The target is a toprim domain-containing protein from Acholeplasma.

Target sequence: MKEKLFIVEGTHDEAVLQQCIKGIKTISVGGSQIKEDVLDFLIHNQDKFEIVLLLDPDFPGEKIRKTLASKLSNPKHIFFDRKASISKNRKKVGIEHVDFKLIREMIQYEVKEQEIKTDLNIHTLYELGLTGQINSFNLRKVITDYYHIGHCNTKILLQRLTWLGLTKEDLVRVLNGASS

Starting minibinder sequence: QDSREMIREFENSPEFKRLSPENADYVRRRLEELLREGWRVAALEASESGYAAVILEKDGNLYVVVADDAEEAQ

Predicted complex (target, then binder):
């Protein structure tokens, strides 16, 4: 069974979900338009996840939803329908208005940490030169280009490499190939 | 228990009745529309603070209806 990856509109939505559901995997699309690196990551790595679109039911969110649905293979949809006129424009149809326990039960989230085992951690990345070194920017770019991860900080890099089930051996292989 | 029966019980609960008339009418209308479209109730929640949430399911997709009298803090 593939782990679920939740696509949300903004970083606020990510923060709420991560506070409510331990271990939830989320990516924000960057607001009104989808960031190119996010789209590239999803297109090339979608086979490793069950993609769940958790986007606002307003015009910008539905536009994003249509774009993702047209480029991805059969994503699952979660629609939030919230009365827009109950606030003068706070228009938040986000998950913070639904009980945390209810959300967890309904999206049937399961943590699958025991099915993905990796020897990667911050120390491993340092040993490979991917952080904390003069050439880390270049070495990191080799890895992120190869796996379609996009430009990101070390925390996000480790997270995405781990999501993809990659090991130190995998990274060494890619790095050695680039130096030859 | 079928979704219409679950919704009837929910809408008659003391917690749901704490919603403003506007928000209660909104929730009732949206649920009826979603039921006619084939959505089925998966979960319901309401609180005395003027909050209600219903989650519906159809073909592996979820539809969440939320009303919260206090969400603006005013």
């Amino acid at each position: 069974m593939k782990e679920k990856l939740f696509i949300v509109e903004g970083t606020h939505d990510e923060a709420v979900l991560q506070q409510c559901i331990k271990g939830i995997k989320t990516i924000s699309v960057g607001g009104s338009q989808i960031k190119e690196d996010v789209l590239d990551f999803l297109i090339h790595n979608q086979d490793k996840f069950e993609i769940v679109l958790l986007l606002d039911p307003d015009f910008p969110g539905e536009k994003i939803r249509k774009t993702l649905a047209s480029k991805l293979s059969n994503p699952k949809h979660i629609f939030f329908d919230r009365k827009a006129s109950i606030s003068k424009n706070r228009k938040k149809v986000g998950i913070e208005h639904v009980d945390f326990k209810l959300i967890r039960e309904m999206i049937q989230y399961e943590v699958k940490e025991q099915e993905i085992k990796t020897d990667l951690n911050i120390h491993t990345l340092y040993e490979l030169g991917l952080t904390g070194q003069i050439n880390s920017f270049n070495l990191r770019k080799v890895i992120t280009d190869y796996y379609h991860i996009g430009h990101c900080n070390t925390k996000i890099l480790l997270q995405r490499l781990t999501w993809l089930g990659l090991t130190k051996e995998d990274l060494v292989r890619v790095l050695n190939g680039a130096s030859s | 228990q079928d979704s219409r029966e679950m919704i009837r019980e929910f809408e008659n609960s003391p917690e749901f009745k704490r919603l403003s008339p506007e928000n209660a009418d909104y929730v009732r209308r949206r649920l009826e529309e979603l039921l006619r479209e084939g959505w089925r109730v998966a979960a319901l929640e309401a609180s005395e603070s003027g909050y209600a949430a219903v989650i519906l399911e159809k073909d592996g997709n979820l539809y969440v209806v939320v009303a919260d009298d206090a969400e603006e803090a005013q």

All structures and binding changes here are computed by a prediction model, not measured.

## Mutant 1: E22S + A43R + E45R

In the starting binder, Glu22 forms a salt bridge with target Lys83, Ala43 rests against target Leu102 and Met106, and Glu45 lies near the target's like-charged Asp99. Where does this mutant land relative to the start?

It is predicted to be on par, so the start remains the current lead. The binder shifts: Ser22 loses contact, Arg43 reaches target Tyr109, and Arg45 pairs with target Glu105. One salt bridge may simply replace another.

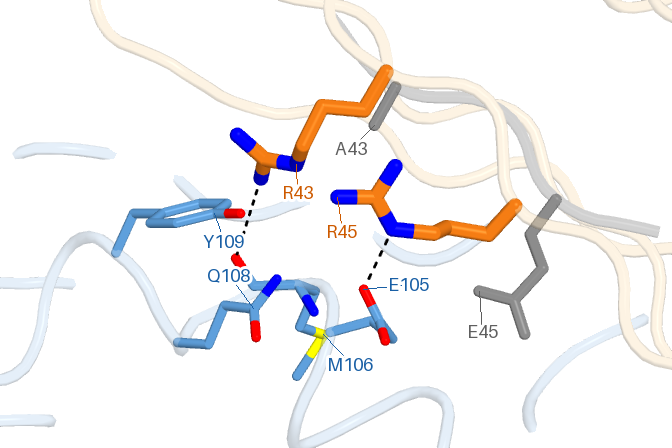
E45R and A43R near target Glu105 and Tyr109, with the old binder laid onto the new pose (old side chains gray, new ones orange, target residues blue). The close-ups each come from a single predicted structure, whose polar contacts are dashed; some don't hold up in repeat predictions, and the text doesn't count them.

## Mutant 2: N23Q + R30E + D68E

Arg30, on binder helix 3, forms a salt bridge with target Asp81, while binder Asn23 and Asp68 only graze the target around Ile86. Which is predicted to bind more tightly, mutant or lead?

The lead, by far. The mutant cannot be placed reliably, plausibly because Glu30 turns attraction to Asp81 into repulsion.

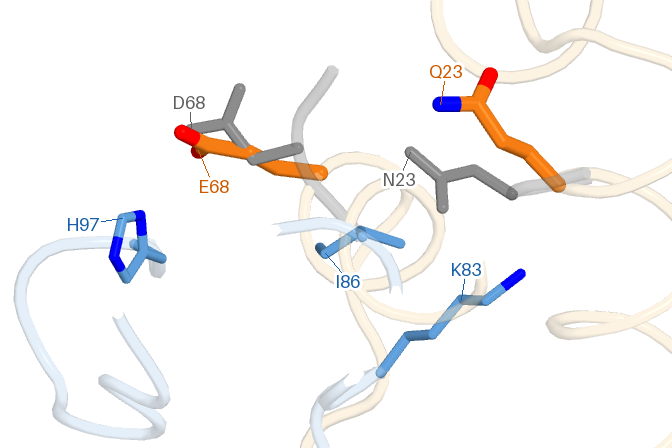
D68E and N23Q, laid onto the lead's pose, near target Lys83, Ile86 and His97.

## Mutant 3: E45R + I55A + L62P

Leu62, on binder strand 3, makes backbone hydrogen bonds with target His77 and Phe79. Binder Ile55 contacts target Leu102 and Met106, and Glu45 sits near target Asp99. Do these mutations weaken predicted binding?

Yes, greatly. The pose moves, Pro62 loses the bond to His77, Ala55 keeps only Met106, and Arg45 just brushes Leu102. Proline has no backbone NH to donate, which probably damages the strand pairing.

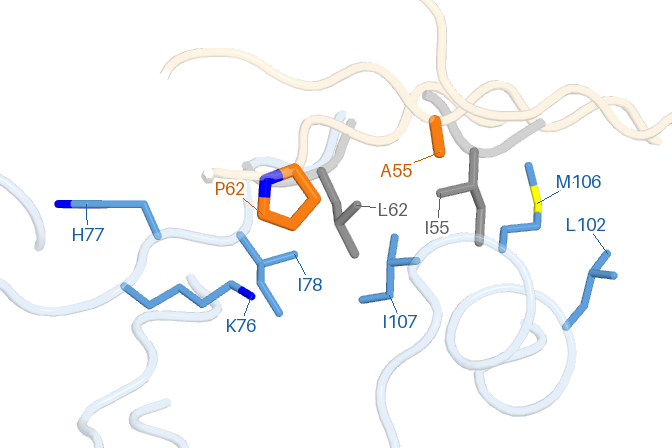
L62P and I55A near target His77, Ile78, Leu102 and Met106.

## Mutant 4: Y26F + N61Y + V65I

Binder Tyr26 hydrogen-bonds to target Asp81, which Val65 grazes, and binder Asn61 bonds to the backbone of target His77. What happens to predicted affinity?

It falls. Phe26 keeps only a contact with target Lys83, Tyr61 lies against target His77 and Phe79, and Ile65 stays peripheral. The new packing may be too little to repay the lost hydrogen bonds.

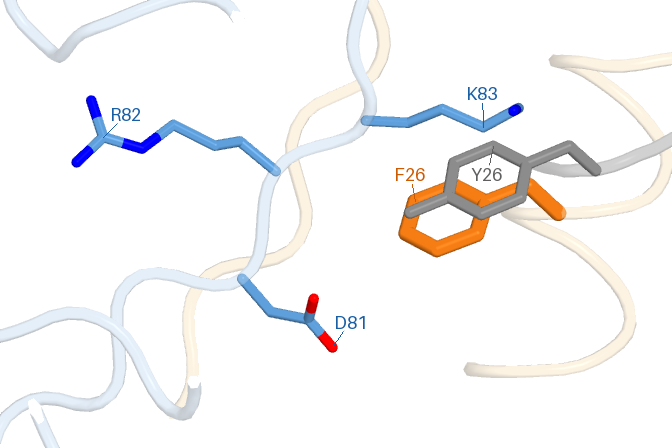
Y26F beside target Asp81, Arg82 and Lys83.

## Mutant 5: R30N + A53N + L62Q

Binder Arg30 pairs with target Asp81, Ala53 skims target Leu102, and Leu62 nestles among target Ile78, Met106 and Ile107. Is this set positive, negative or null for affinity?

Strongly negative, the prediction says, and no dependable pose emerges. Polar glutamine likely suits that hydrophobic patch poorly, while neutral Asn30 cannot form a salt bridge.

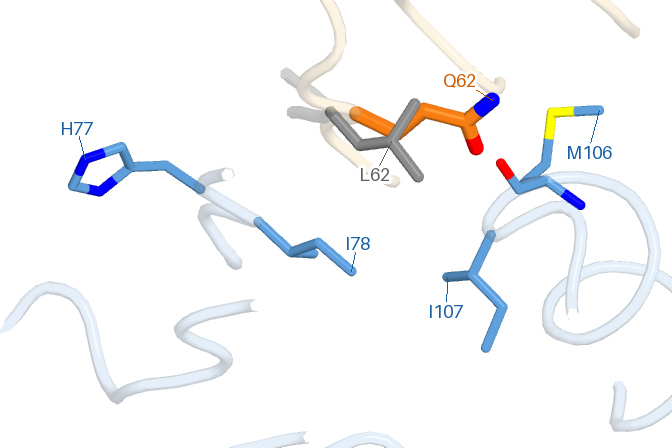
L62Q, laid onto the lead's pose, among target Ile78, Met106 and Ile107.

## Mutant 6: I55V + Y63E + D68N

Binder Tyr63 lies across target Phe79 and Asp81, Ile55 meets target Leu102 and Met106, and Asp68 makes only glancing contact. Where does the mutant stand against the current lead?

Far below it in the prediction, with its placement uncertain. Glu63 removes an aromatic surface and would put a negative charge beside Asp81, a likely contributor.

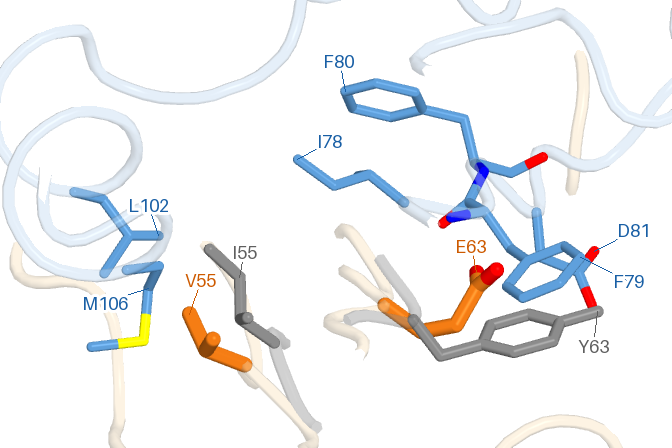
I55V and Y63E, laid onto the lead's pose, near target Phe79, Asp81, Leu102 and Met106.

## Mutant 7: E22D + Y26K + R30N

Glu22, Tyr26 and Arg30 of binder helix 3 together hold target Asp81 and Lys83 through salt bridges and hydrogen bonds. Which is expected to bind more tightly, this mutant or the lead?

The lead. In a shifted pose, Asp22 and Lys26 have no lasting contacts and Asn30 scarcely reaches Asp81. The helix appears to have lost its grip.

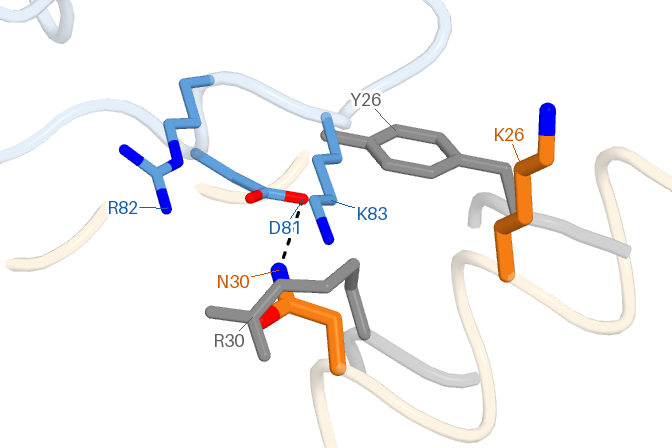
Y26K and R30N near target Asp81, Arg82 and Lys83.

## Mutant 8: A43F + V65I + V66E

Binder Ala43 touches target Leu102 and Met106, while Val65 grazes target Asp81 and Val66 pairs with its backbone. Is the mutant a weaker binder?

Yes, it is predicted to be much weaker, with no trustworthy pose. Glu66 may bring charge into a largely hydrophobic spot, though bulky Phe43 could also interfere.

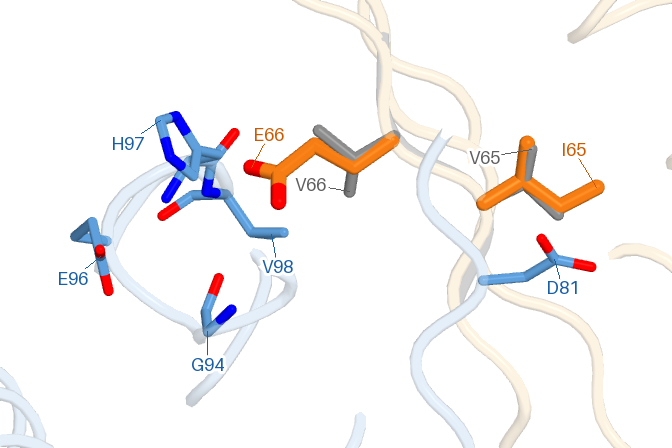
V66E and V65I, laid onto the lead's pose, near target Asp81, Glu96 and Val98.

## Mutant 9: Y63R + V66W + E72W

Binder Tyr63 covers target Phe79 and Asp81, Val66 bonds to the Asp81 backbone, and loop residue Glu72 brushes target Ile86 and Ser87. What do the mutations do to modelled affinity?

They lower it. Yet Arg63 gains a salt bridge with Asp81, Trp66 contacts target Phe80, Val98 and Leu102, and Trp72 reaches target Val93 and Val98. The binder shifts and its positions 26 and 66 lose hydrogen bonds to Asp81, which may outweigh those gains.

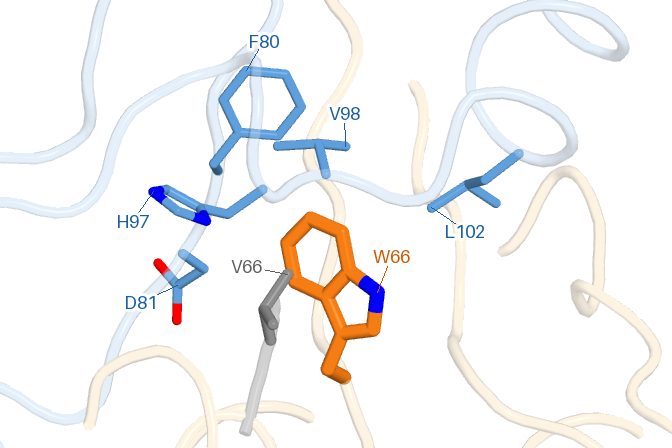
V66W among target Phe80, Asp81, Val98 and Leu102.

## Mutant 10: Y26F + L62I + Y63L

Binder Tyr26 hydrogen-bonds to target Asp81, Leu62 contacts target Ile78, Met106 and Ile107, and Tyr63 covers target Phe79 and Asp81. Would you rate these changes positive, negative or null?

Negative for predicted affinity. The pose shifts, Phe26 moves to target Lys83 and Ala84, and Ile62 keeps its backbone bonds but loses Ile107. Leu63 retains both neighbors with a smaller surface. Several modest losses of fit may add up.

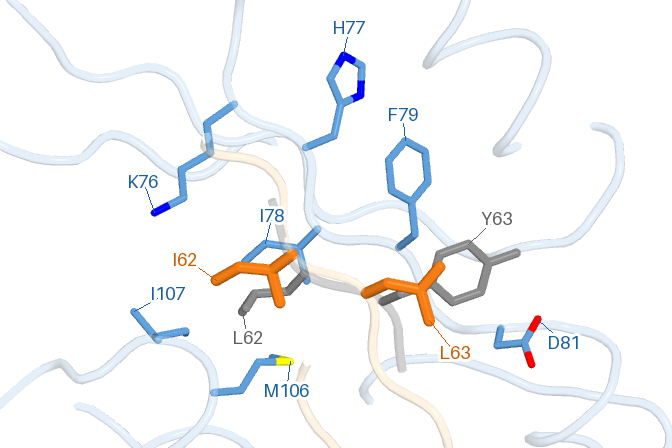
L62I and Y63L near target Ile78, Phe79, Asp81 and Ile107.

## Mutant 11: Y26W + A43R + V64I

Binder Tyr26 contacts target Asp81 and Lys83, Ala43 touches target Leu102 and Met106, and Val64, on strand 3, rests on target Phe80. Where does this mutant land relative to the current lead?

Above it in the prediction, so it becomes the lead and all three mutations carry forward. In an adjusted pose, Trp26 gives up tyrosine's hydrogen bonds but spans target Asp81, Arg82 and Lys83. Ile64 keeps its backbone pairing and adds Met106, while Arg43 only grazes target Glu105. Fuller packing is a plausible reason, though no single mutation can be credited.

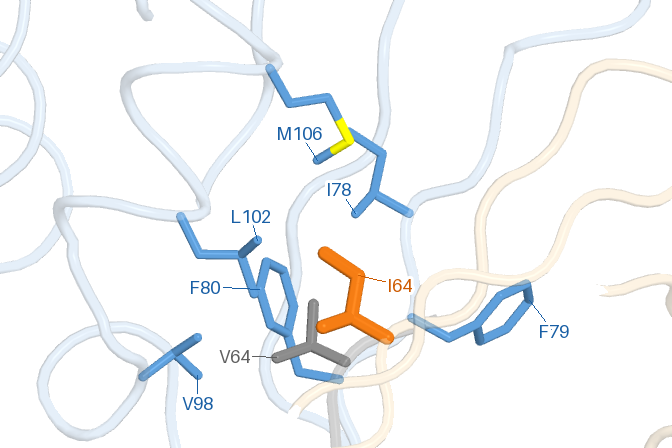
V64I among target Ile78, Phe80, Leu102 and Met106.

## Mutant 12: N12A + N61E + E71G

In the new lead, Asn61 hydrogen-bonds to target His77 and Glu71 to target Ser87, while Asn12 has no stable contact. Which is predicted to bind more tightly, mutant or lead?

Neither; they look equivalent, and the lead stays. Both hydrogen bonds disappear, though Glu61 still touches His77 and binder Tyr63 picks up target Pro57. Those bonds seem dispensable here.

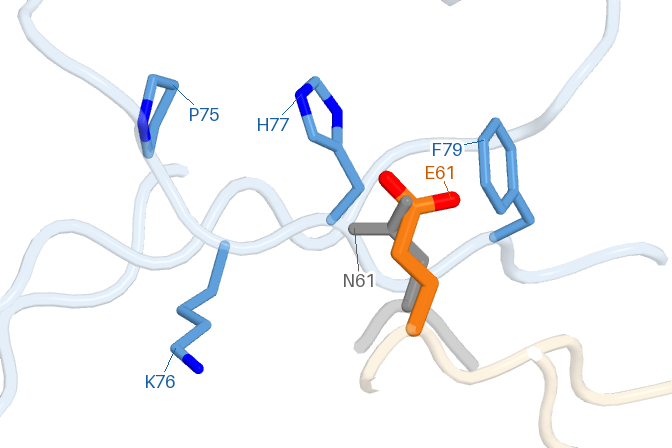
N61E beside target Lys76, His77 and Phe79.

## Mutant 13: W26E + W39M + A53P

Binder Trp26 spans target Asp81 to Lys83, Trp39 leans on target Phe79, and Ala53, in strand 2, has no regular target partner. Does this set weaken computed binding?

Yes, severely, leaving no reliable pose. Glu26 may repel Asp81, Met39 gives up an aromatic surface, and Pro53 could distort the binder's own sheet.

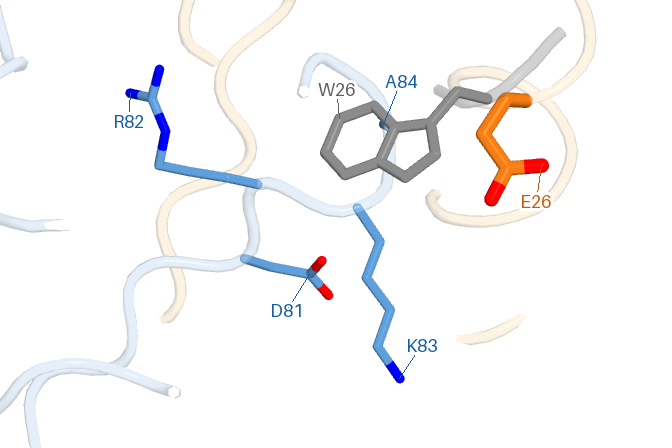
W26E near target Asp81, Arg82, Lys83 and Ala84.

## Mutant 14: N61S + L62Q + V66S

Binder Asn61, Leu62 and Val66 all hydrogen-bond to the target's strand, with Leu62 also touching target Ile78 and Val66 target Arg82. What happens to expected affinity?

It drops sharply, and the pose becomes uncertain. These polar residues could still make backbone bonds, which suggests that the pairing also needs hydrophobic side chains.

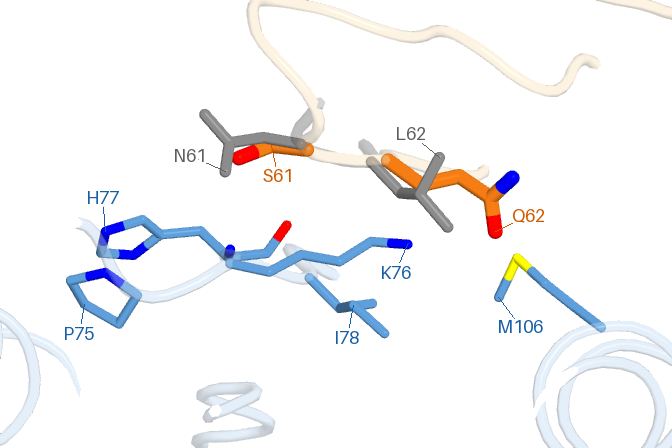
L62Q and N61S, laid onto the lead's pose, near target His77, Ile78 and Met106.

## Mutant 15: V66A + A70I + E71P

Binder Val66 meets target Asp81 and Arg82. In the following loop, Ala70 has no steady partner and Glu71 bonds to target Ser87. Is the effect on affinity positive, negative or null?

Strongly negative in the model, with no convincing placement. Mutant 12 tolerates losing the Ser87 bond, so reduced packing at Ala66 or an altered loop shape is a likelier cause.

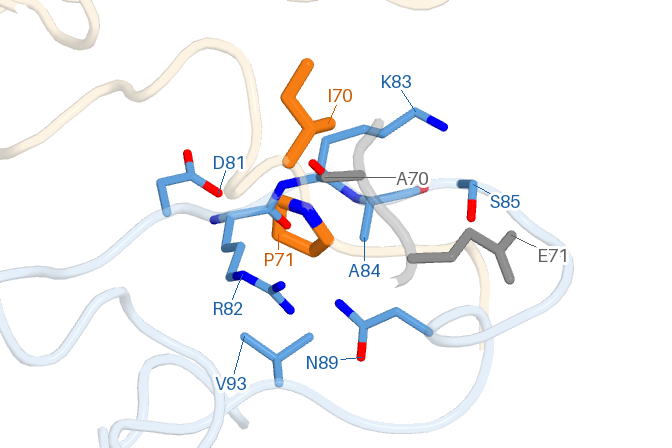
E71P and A70I, laid onto the lead's pose, near target Arg82, Ser85 and Val93.

## Mutant 16: R30K + A53G + A67G

Binder Arg30 both presses against target Asp81 and pairs with its charge, while strand residues Ala53 and Ala67 make no lasting target contact. Where does this mutant rank against the current lead?

It is predicted to fall far below. Lys30 keeps the salt bridge but loses the packing, which hardly explains so large a drop. The flexible glycines may destabilize the binder's sheet.

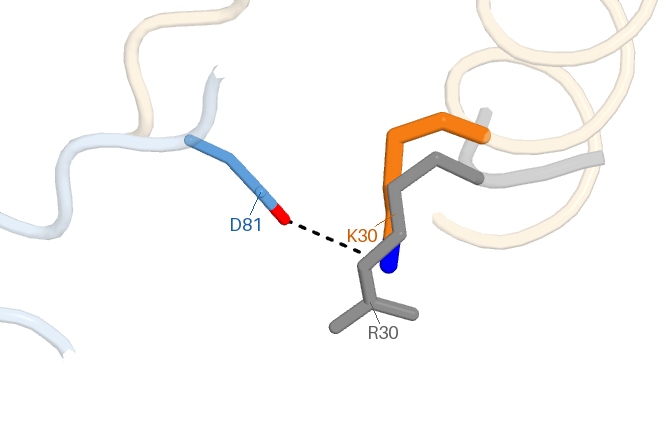
R30K beside target Asp81.

## Mutant 17: E9R + N61M + D68W

Binder Asn61 bonds to target His77, Asp68 forms a salt bridge with target Arg82, and Glu9, on helix 1, has no stable contact. Which is predicted to bind more tightly, mutant or lead?

The mutant, which becomes the current lead. The pose shifts, and Trp68 settles against target Arg82, Lys83, Ala84, Ile95 and Val98, hydrogen-bonding to the backbone of target Val93. Met61 lies against target His77 and Phe79, while Arg9 stays out of contact. The broader packing probably outweighs the lost polar bonds, though the mutations are not tested separately.

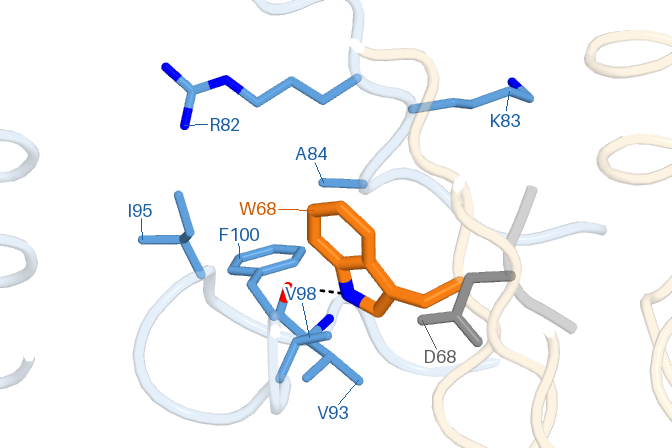
D68W among target Arg82, Ala84, Val93, Ile95 and Val98.

## What this target wants

The best design overall is mutant 17, predicted to bind better than the start and with a confidently modelled interface. It carries E9R + Y26W + A43R + N61M + V64I + D68W.

Its sequence: QDSREMIRRFENSPEFKRLSPENADWVRRRLEELLREGWRVARLEASESGYAAVILEKDGMLYIVVAWDAEEAQ

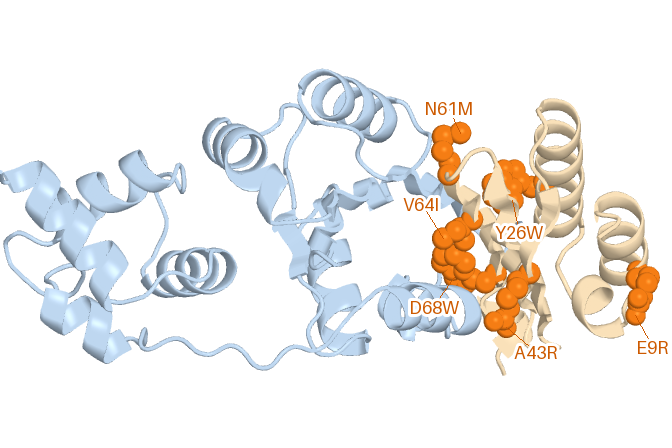
The whole final complex, with the target pale blue, the binder pale orange and side chains that differ from the start as orange spheres.

The predictions favor a binder strand that pairs, through positions 62, 64 and 66, with the target backbone from His77 to Lys83. Its preferred side chains are hydrophobic: Leu62 and Ile64 against the target patch around Ile78, Phe80 and Met106, a medium-sized valine at 66, and tryptophan at 68 reaching target Ile95 and Val98. Binder Ile55 adds packing against target Leu102 and Met106.

Around target Phe79, Asp81 and Lys83, the favored binder residues are aromatics (Trp26, Trp39 and Tyr63) and complementary charges (Arg30 for Asp81, Glu22 for Lys83). Binder positions 22, 43, 45 and 61 appear more tolerant of change.

Because the mutations come in groups, each preference is an inference. With that caution, the predictions argue against acidic residues facing target Asp81, polar residues at binder positions 62 and 66, much smaller or larger side chains at 66, and proline or glycine substitutions within the binder's strands.